# Fitting a minibinder to the loops of a lectin domain

The surface this binder covers is mostly loops, where several lysines lie among polar residues, a tyrosine and a phenylalanine. It belongs to a bulb-type lectin domain-containing protein from Aureispira.

Target sequence: MNSKIKRGSAATAEVIYNWNGKKLIVGNASYGNVAYNFDGTTIREGNSKFNKVLYNWDGTNLRVGNQKSGNIIYNFHNERLVEGSAPTNDVVCNWPNGLLRMGEEEDGDIKYNWDGDIPPPIIIVILMEEGLIKHDK

Starting minibinder, 88 residues: LELTEKQIIKIDEIVDDFDEEVEKLGKKSLTDEKLRNLFNRMLKENGFKPGKEFQASAKLEEKDGKKVVATRVTYGGKTYRNHTMELN

All structures and binding outcomes here come from computation, with nothing measured at the bench.

On the binder's first helix, E5 and I8 meet target S30 and Y31, while D12 and D16 form salt bridges with target K22 and K23. Further along, D19, E20 and E23 cover target S48, K49 and F50. The binder's third strand runs from target Y31 to N51 and K52. Each design modifies the baseline, the best sequence so far.

## 1. What does E20R + E86N do?

It ranks lower than the baseline. Binder E20 forms a salt bridge with target K49, and arginine puts a like charge there instead. On the third strand, N86 avoids repulsion from target E45 but loses a hydrogen bond to the target's K52 backbone. Binder T84 also loses its backbone bond to target N51. Either edit could be responsible.

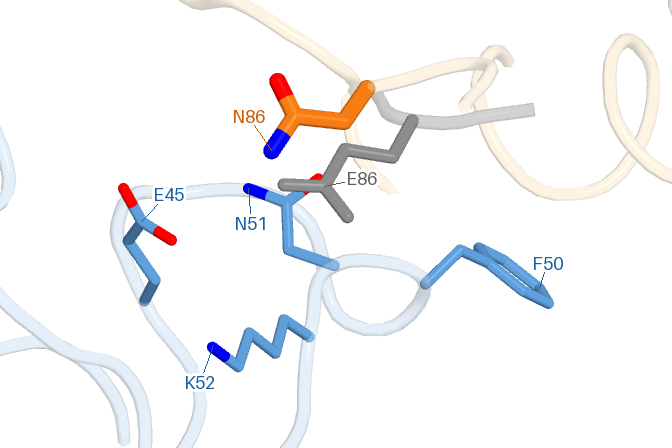
E86N is shown with target E45, F50, N51 and K52, with the old side chain gray, the new one orange and the target blue. Each close-up shows one of several predicted models, with close polar atoms joined by dashes; the text goes by what most predictions agree on, which may be fewer bonds.

## 2. How does I8L + K78R fare?

This is a poorer predicted binder. Leucine rests against target Y31 as isoleucine does, and R78 on the third strand adds a hydrogen bond to that tyrosine. Binder H83 slips off target S48, but the contacts offer no clear explanation.

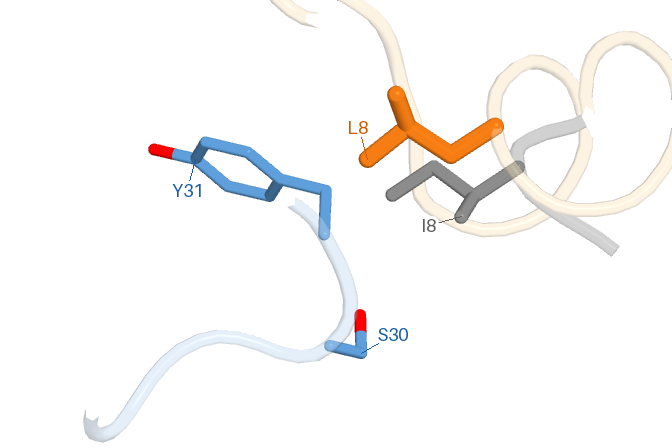
I8L sits beside target S30 and Y31.

## 3. What happens with D12W + Y80D?

The pair is predicted to diminish binding. Tryptophan cannot replace binder D12's salt bridges to target K22 and K23, and aspartate gives up binder Y80's packing against target Y31. Binder D16 also loses its bridge to target K22, and new contacts elsewhere apparently fail to compensate.

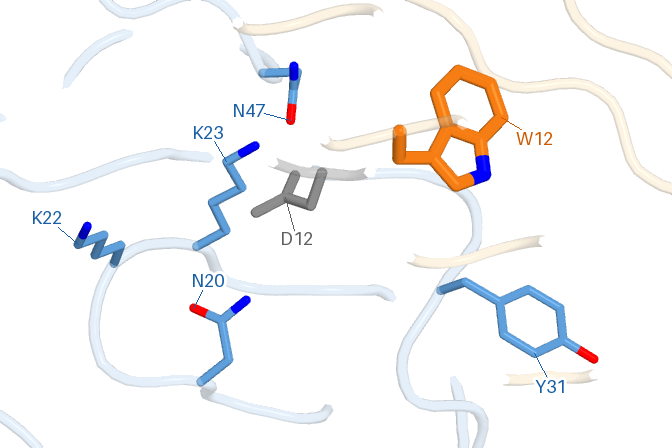
D12W appears among target N20, K22, K23, Y31 and N47.

## 4. Where does D12E + E20Y rank?

It ranks far lower. Both original helix acids pair with target lysines. E12 keeps its charge on a longer arm, whereas Y20 removes the charge facing target K49. The variant cannot be placed reliably on the target, so its contacts are unknown.

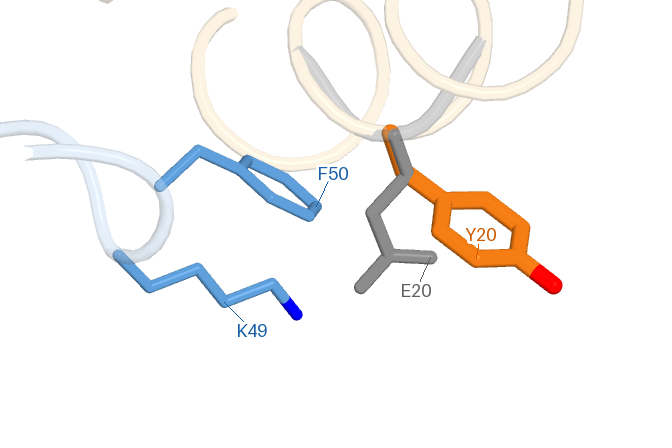
E20Y is overlaid on the earlier design's pose, beside target K49 and F50.

## 5. What comes of K78R + Y80F + R81K?

These third-strand edits bring a predicted loss. F80 preserves the packing against target Y31, and position 78 still only grazes that ring. Binder R81 brushes target N47, whereas K81 lies near target K23, so repulsion may contribute.

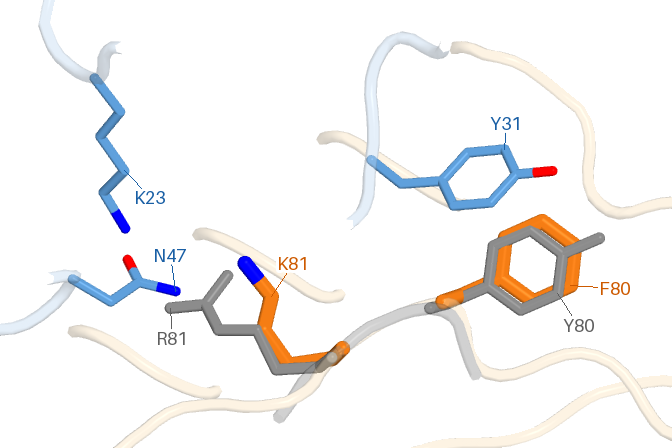
R81K and Y80F are drawn with target K23, Y31 and N47.

## 6. How does E23L + Y80N compare?

It is predicted to be severely damaging. In the baseline, binder E23 lies against target F50 and binder Y80 against target Y31. Altering both aromatic contacts at once may be too disruptive, though there is no dependable model of the complex to check.

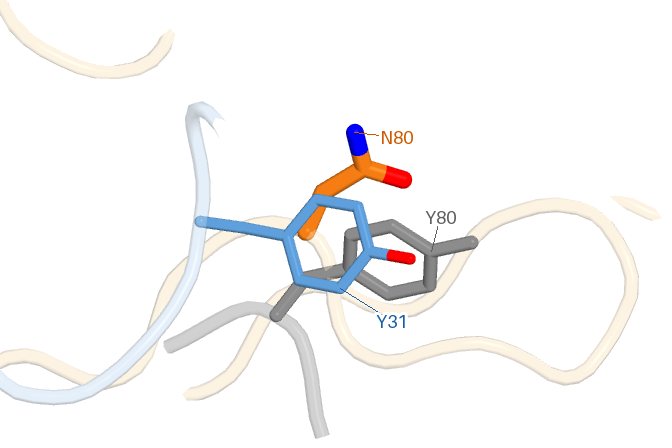
Y80N is shown next to target Y31.

## 7. What is the effect of D16L + E20L?

The result is a much poorer predicted binder, with no trustworthy placement. These helix acids pair with target K22, K23 and K49. Leucine offers those lysines no countercharge, a likely reason for the drop.

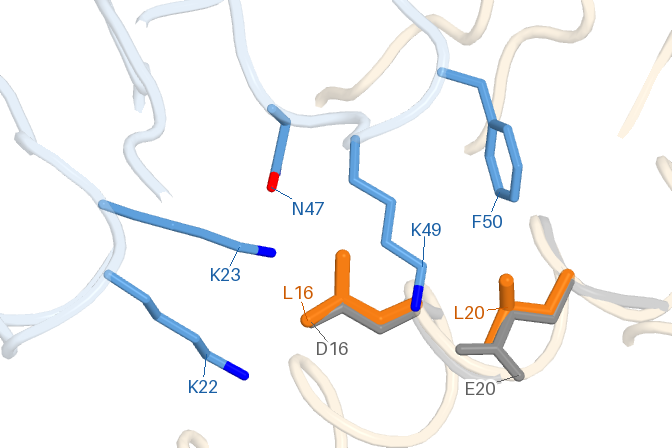
D16L and E20L are laid onto the earlier design's pose, near target K22, K23, N47, K49 and F50.

## 8. What about I8M + D16N?

This design ranks far lower, and its binding geometry is uncertain. Asparagine has roughly aspartate's shape but cannot form salt bridges with target K22 and K23. Charge may therefore matter, although the more flexible methionine, replacing the isoleucine against target Y31, could share the blame.

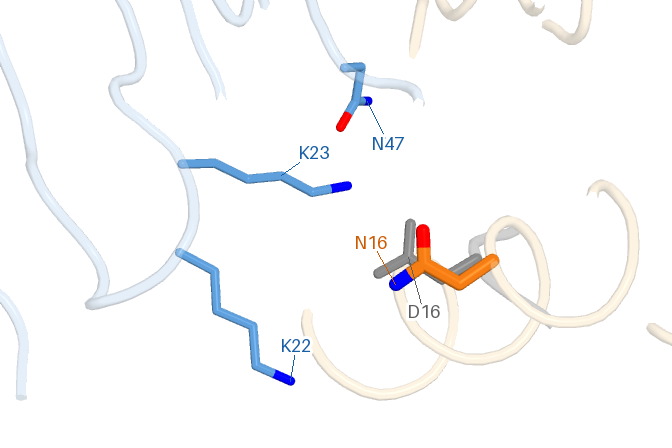
D16N appears with target K22, K23 and N47.

## 9. How does E23Q + E86V turn out?

It is predicted to be damaging. Binder Q23 still leans on target F50. V86 keeps the backbone bond to target N51, but loses the packing there and the bond to target K52. Binder E20 and H83 also shed contacts, which a new bond from binder N88 to the target's F50 backbone does not seem to offset.

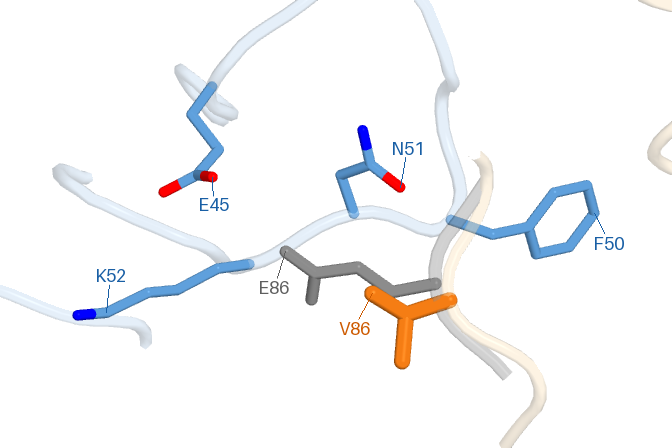
E86V is drawn beside target E45, F50, N51 and K52.

## 10. What follows from D16N + R81D + E86I?

A large predicted loss follows. The edits neutralize an acid facing target K22 and K23, reverse a charge near target N47 and remove a side chain that bonds to target K52. With the variant's position unresolved, their effects cannot be traced.

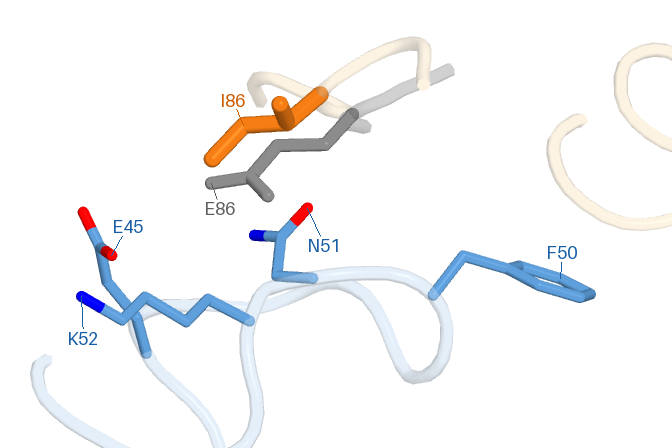
E86I is shown with target E45, F50, N51 and K52.

## 11. What does K67P + R81Q do?

It ranks higher, and both edits enter the baseline. Where binder R81 only skims target N47, glutamine forms a hydrogen bond. Dropping a positive charge near a lysine-rich surface may also help. Position 67, on the binder's second strand, has no lasting target contact before or after, but proline could contribute through the fold.

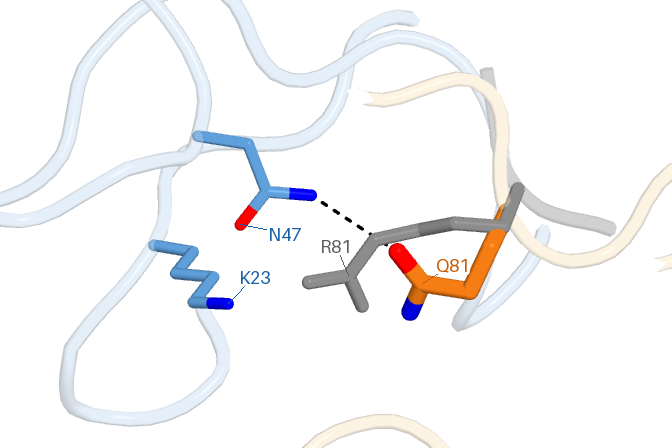
R81Q sits near target K23 and N47.

## 12. How does I9K + H83N fare?

The pair is predicted to be tolerated, ranking about level with the baseline, and is not kept. Neither residue at helix position 9 steadily engages the target. On the third strand, N83 stays against target N47 but trades histidine's hydrogen bond there for one to the target's S48 backbone.

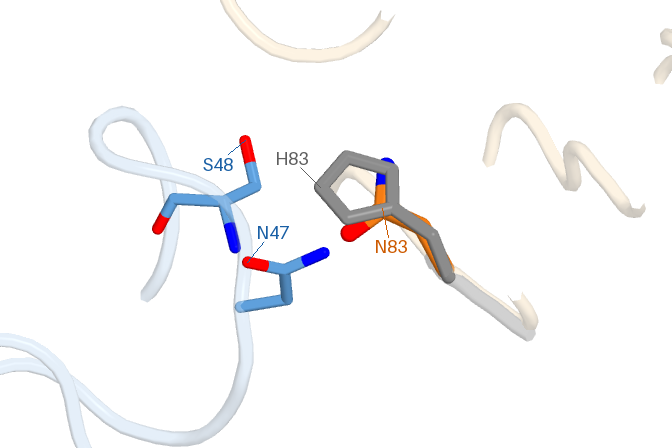
H83N appears beside target N47 and S48.

## 13. What happens with K63D + M85Q?

These edits are predicted to diminish binding sharply. K63, on the binder's first strand, lightly touches target E45; aspartate loses that contact and carries the same charge as E45. Binder Q85 still meets target S48 and F50, but a polar amide may suit the phenyl ring less well than methionine does.

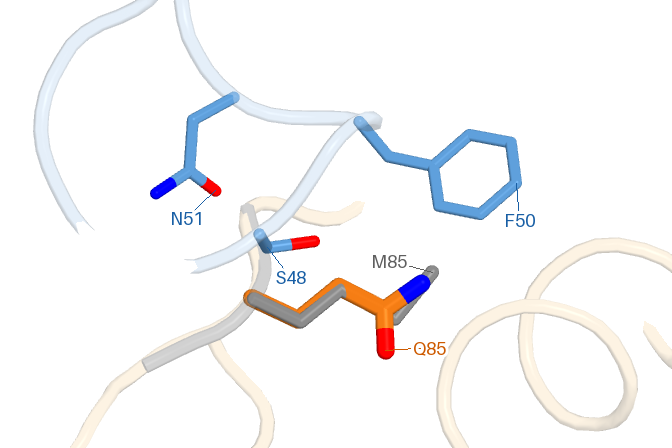
M85Q is drawn with target S48, F50 and N51.

## 14. Where does E23Q + H83Q rank?

It ranks lower. Binder Q23 stays against target F50, and Q83 keeps the bond to target N47 while losing the packing against S48. Binder E86 and N88 gain contacts, so the cause is unclear. Both designs containing E23Q lose ground, hinting that this negative charge is useful.

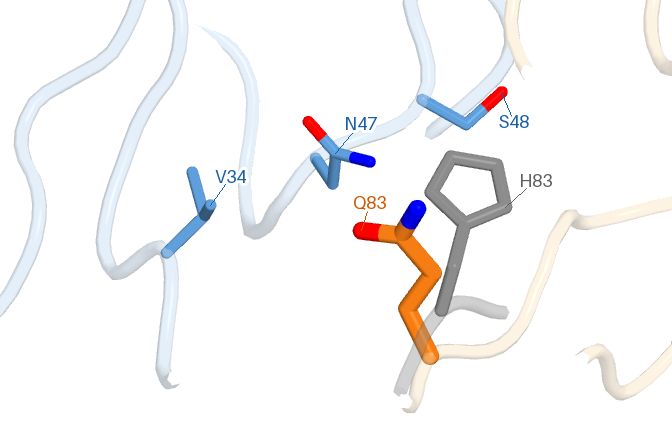
H83Q is shown among target V34, N47 and S48.

## 15. What comes of E5Q + K63F + Y80K?

This is a far poorer predicted binder. Q5 loses the helix's hydrogen bond to target S30, and F63 loses the faint contact with target E45. Binder K80 still lies against target Y31 and adds a backbone bond, but it replaces an aromatic ring with a positive charge. Any of the three could matter.

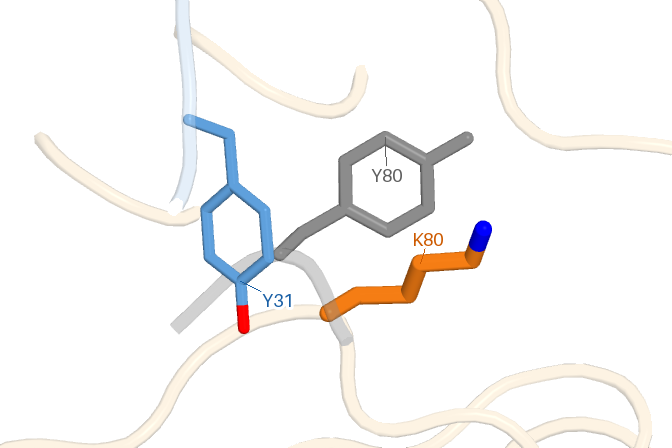
Y80K sits beside target Y31.

## 16. How does I8L + K63H compare?

It ranks far lower. Binder L8 keeps the packing against target Y31, while H63 no longer reaches target E45. Such small contact changes hardly explain the drop. Still, every design that replaces binder K63 suffers a large predicted loss, so this lysine may provide longer-range attraction or support the fold.

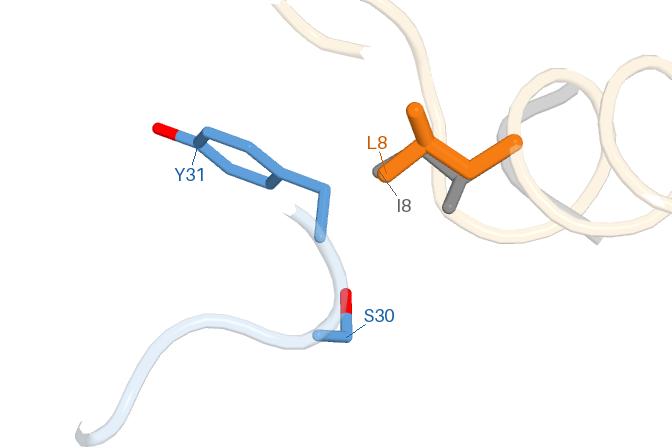
I8L appears with target S30 and Y31.

## 17. What is the effect of T71I + T79V + H83N?

The trio is predicted to boost binding and is carried forward. Position 71, on the binder's second strand, remains without a steady target contact. Binder V79 brushes target G32 as well as Y31. N83 rests on target N47 without histidine's hydrogen bond, and binder E86 gains packing against target K52.

Isoleucine and valine both suit strands and may stabilize the binder's sheet. H83N also occurs in the level-ranking design 12, which points toward the threonine replacements, though no edit is isolated.

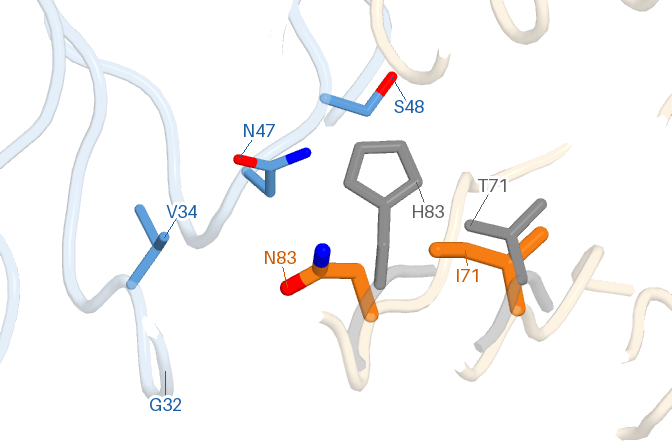
H83N and T71I are drawn with target G32, V34, N47 and S48.

## 18. What about D16E + E86Q?

The outcome is a predicted loss. Binder Q86 turns the repulsion from target E45 into a hydrogen bond, and E16 keeps the bridges to target K22 and K23. However, binder D12 loses its bridges to both lysines, perhaps because its longer neighbor draws them away.

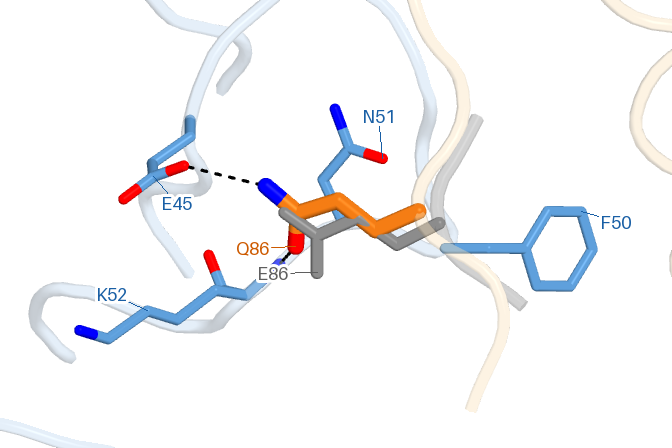
E86Q is shown beside target E45, F50, N51 and K52.

## 19. How does Q81E + E86D turn out?

It ranks lower. In this baseline, binder Q81 only grazes target N47, as does E81. The shorter D86 avoids target E45 and keeps its hydrogen bonds but no longer packs against target K52. That lost reach may matter, as may the new charge at binder position 81.

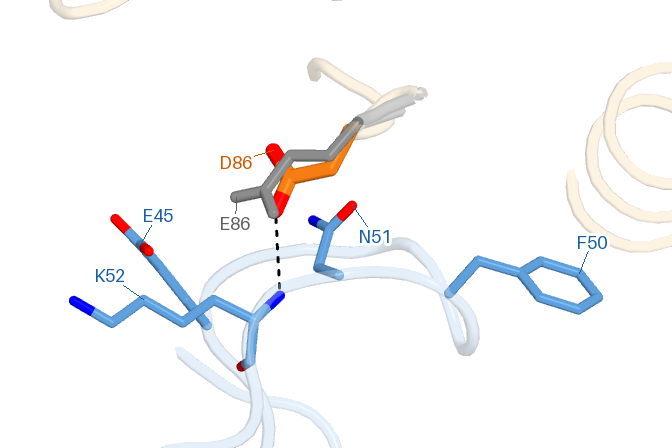
E86D appears with target E45, F50, N51 and K52.

## What this target wants from a binder

Design 17 is the best overall and ranks far higher than the start. It carries K67P + T71I + T79V + R81Q + H83N.

Final sequence: LELTEKQIIKIDEIVDDFDEEVEKLGKKSLTDEKLRNLFNRMLKENGFKPGKEFQASAKLEEKDGKPVVAIRVTYGGKVYQNNTMELN

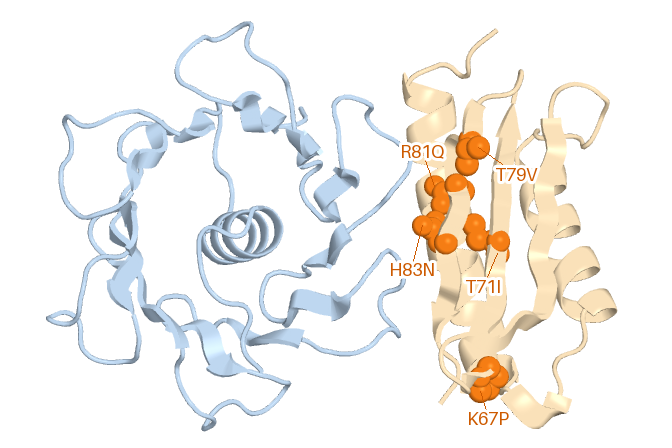
The final complex shows the target in pale blue and the binder in pale orange, with side chains that differ from the start as orange spheres.

The final interface is confidently predicted and closely resembles the original, suggesting that the gains come from its edges and the supporting fold. Because edits always come in groups, lessons about single positions are inferences.

The predictions favor an acidic helix face, with short aspartates at binder positions 12 and 16 for target K22 and K23, and glutamate at 20 for target K49. Binder E5 and D19 supply hydrogen bonds to target S30 and S48. The favored designs also cover both aromatic rings, with binder I8 and Y80 on target Y31, and binder M85, D19, E20 and E23 around target F50.

Along the binder's third strand, the predictions favor neutral amides at 81 and 83, backbone bonds from T84 and E86 to target N51, and glutamate at 86 despite nearby target E45. Behind the interface, they favor keeping binder K63, alongside P67, I71 and V79. They argue against stripping the helix of its acids, placing positive charges beside the target's lysines, or swapping binder Y80 and M85 for more polar side chains.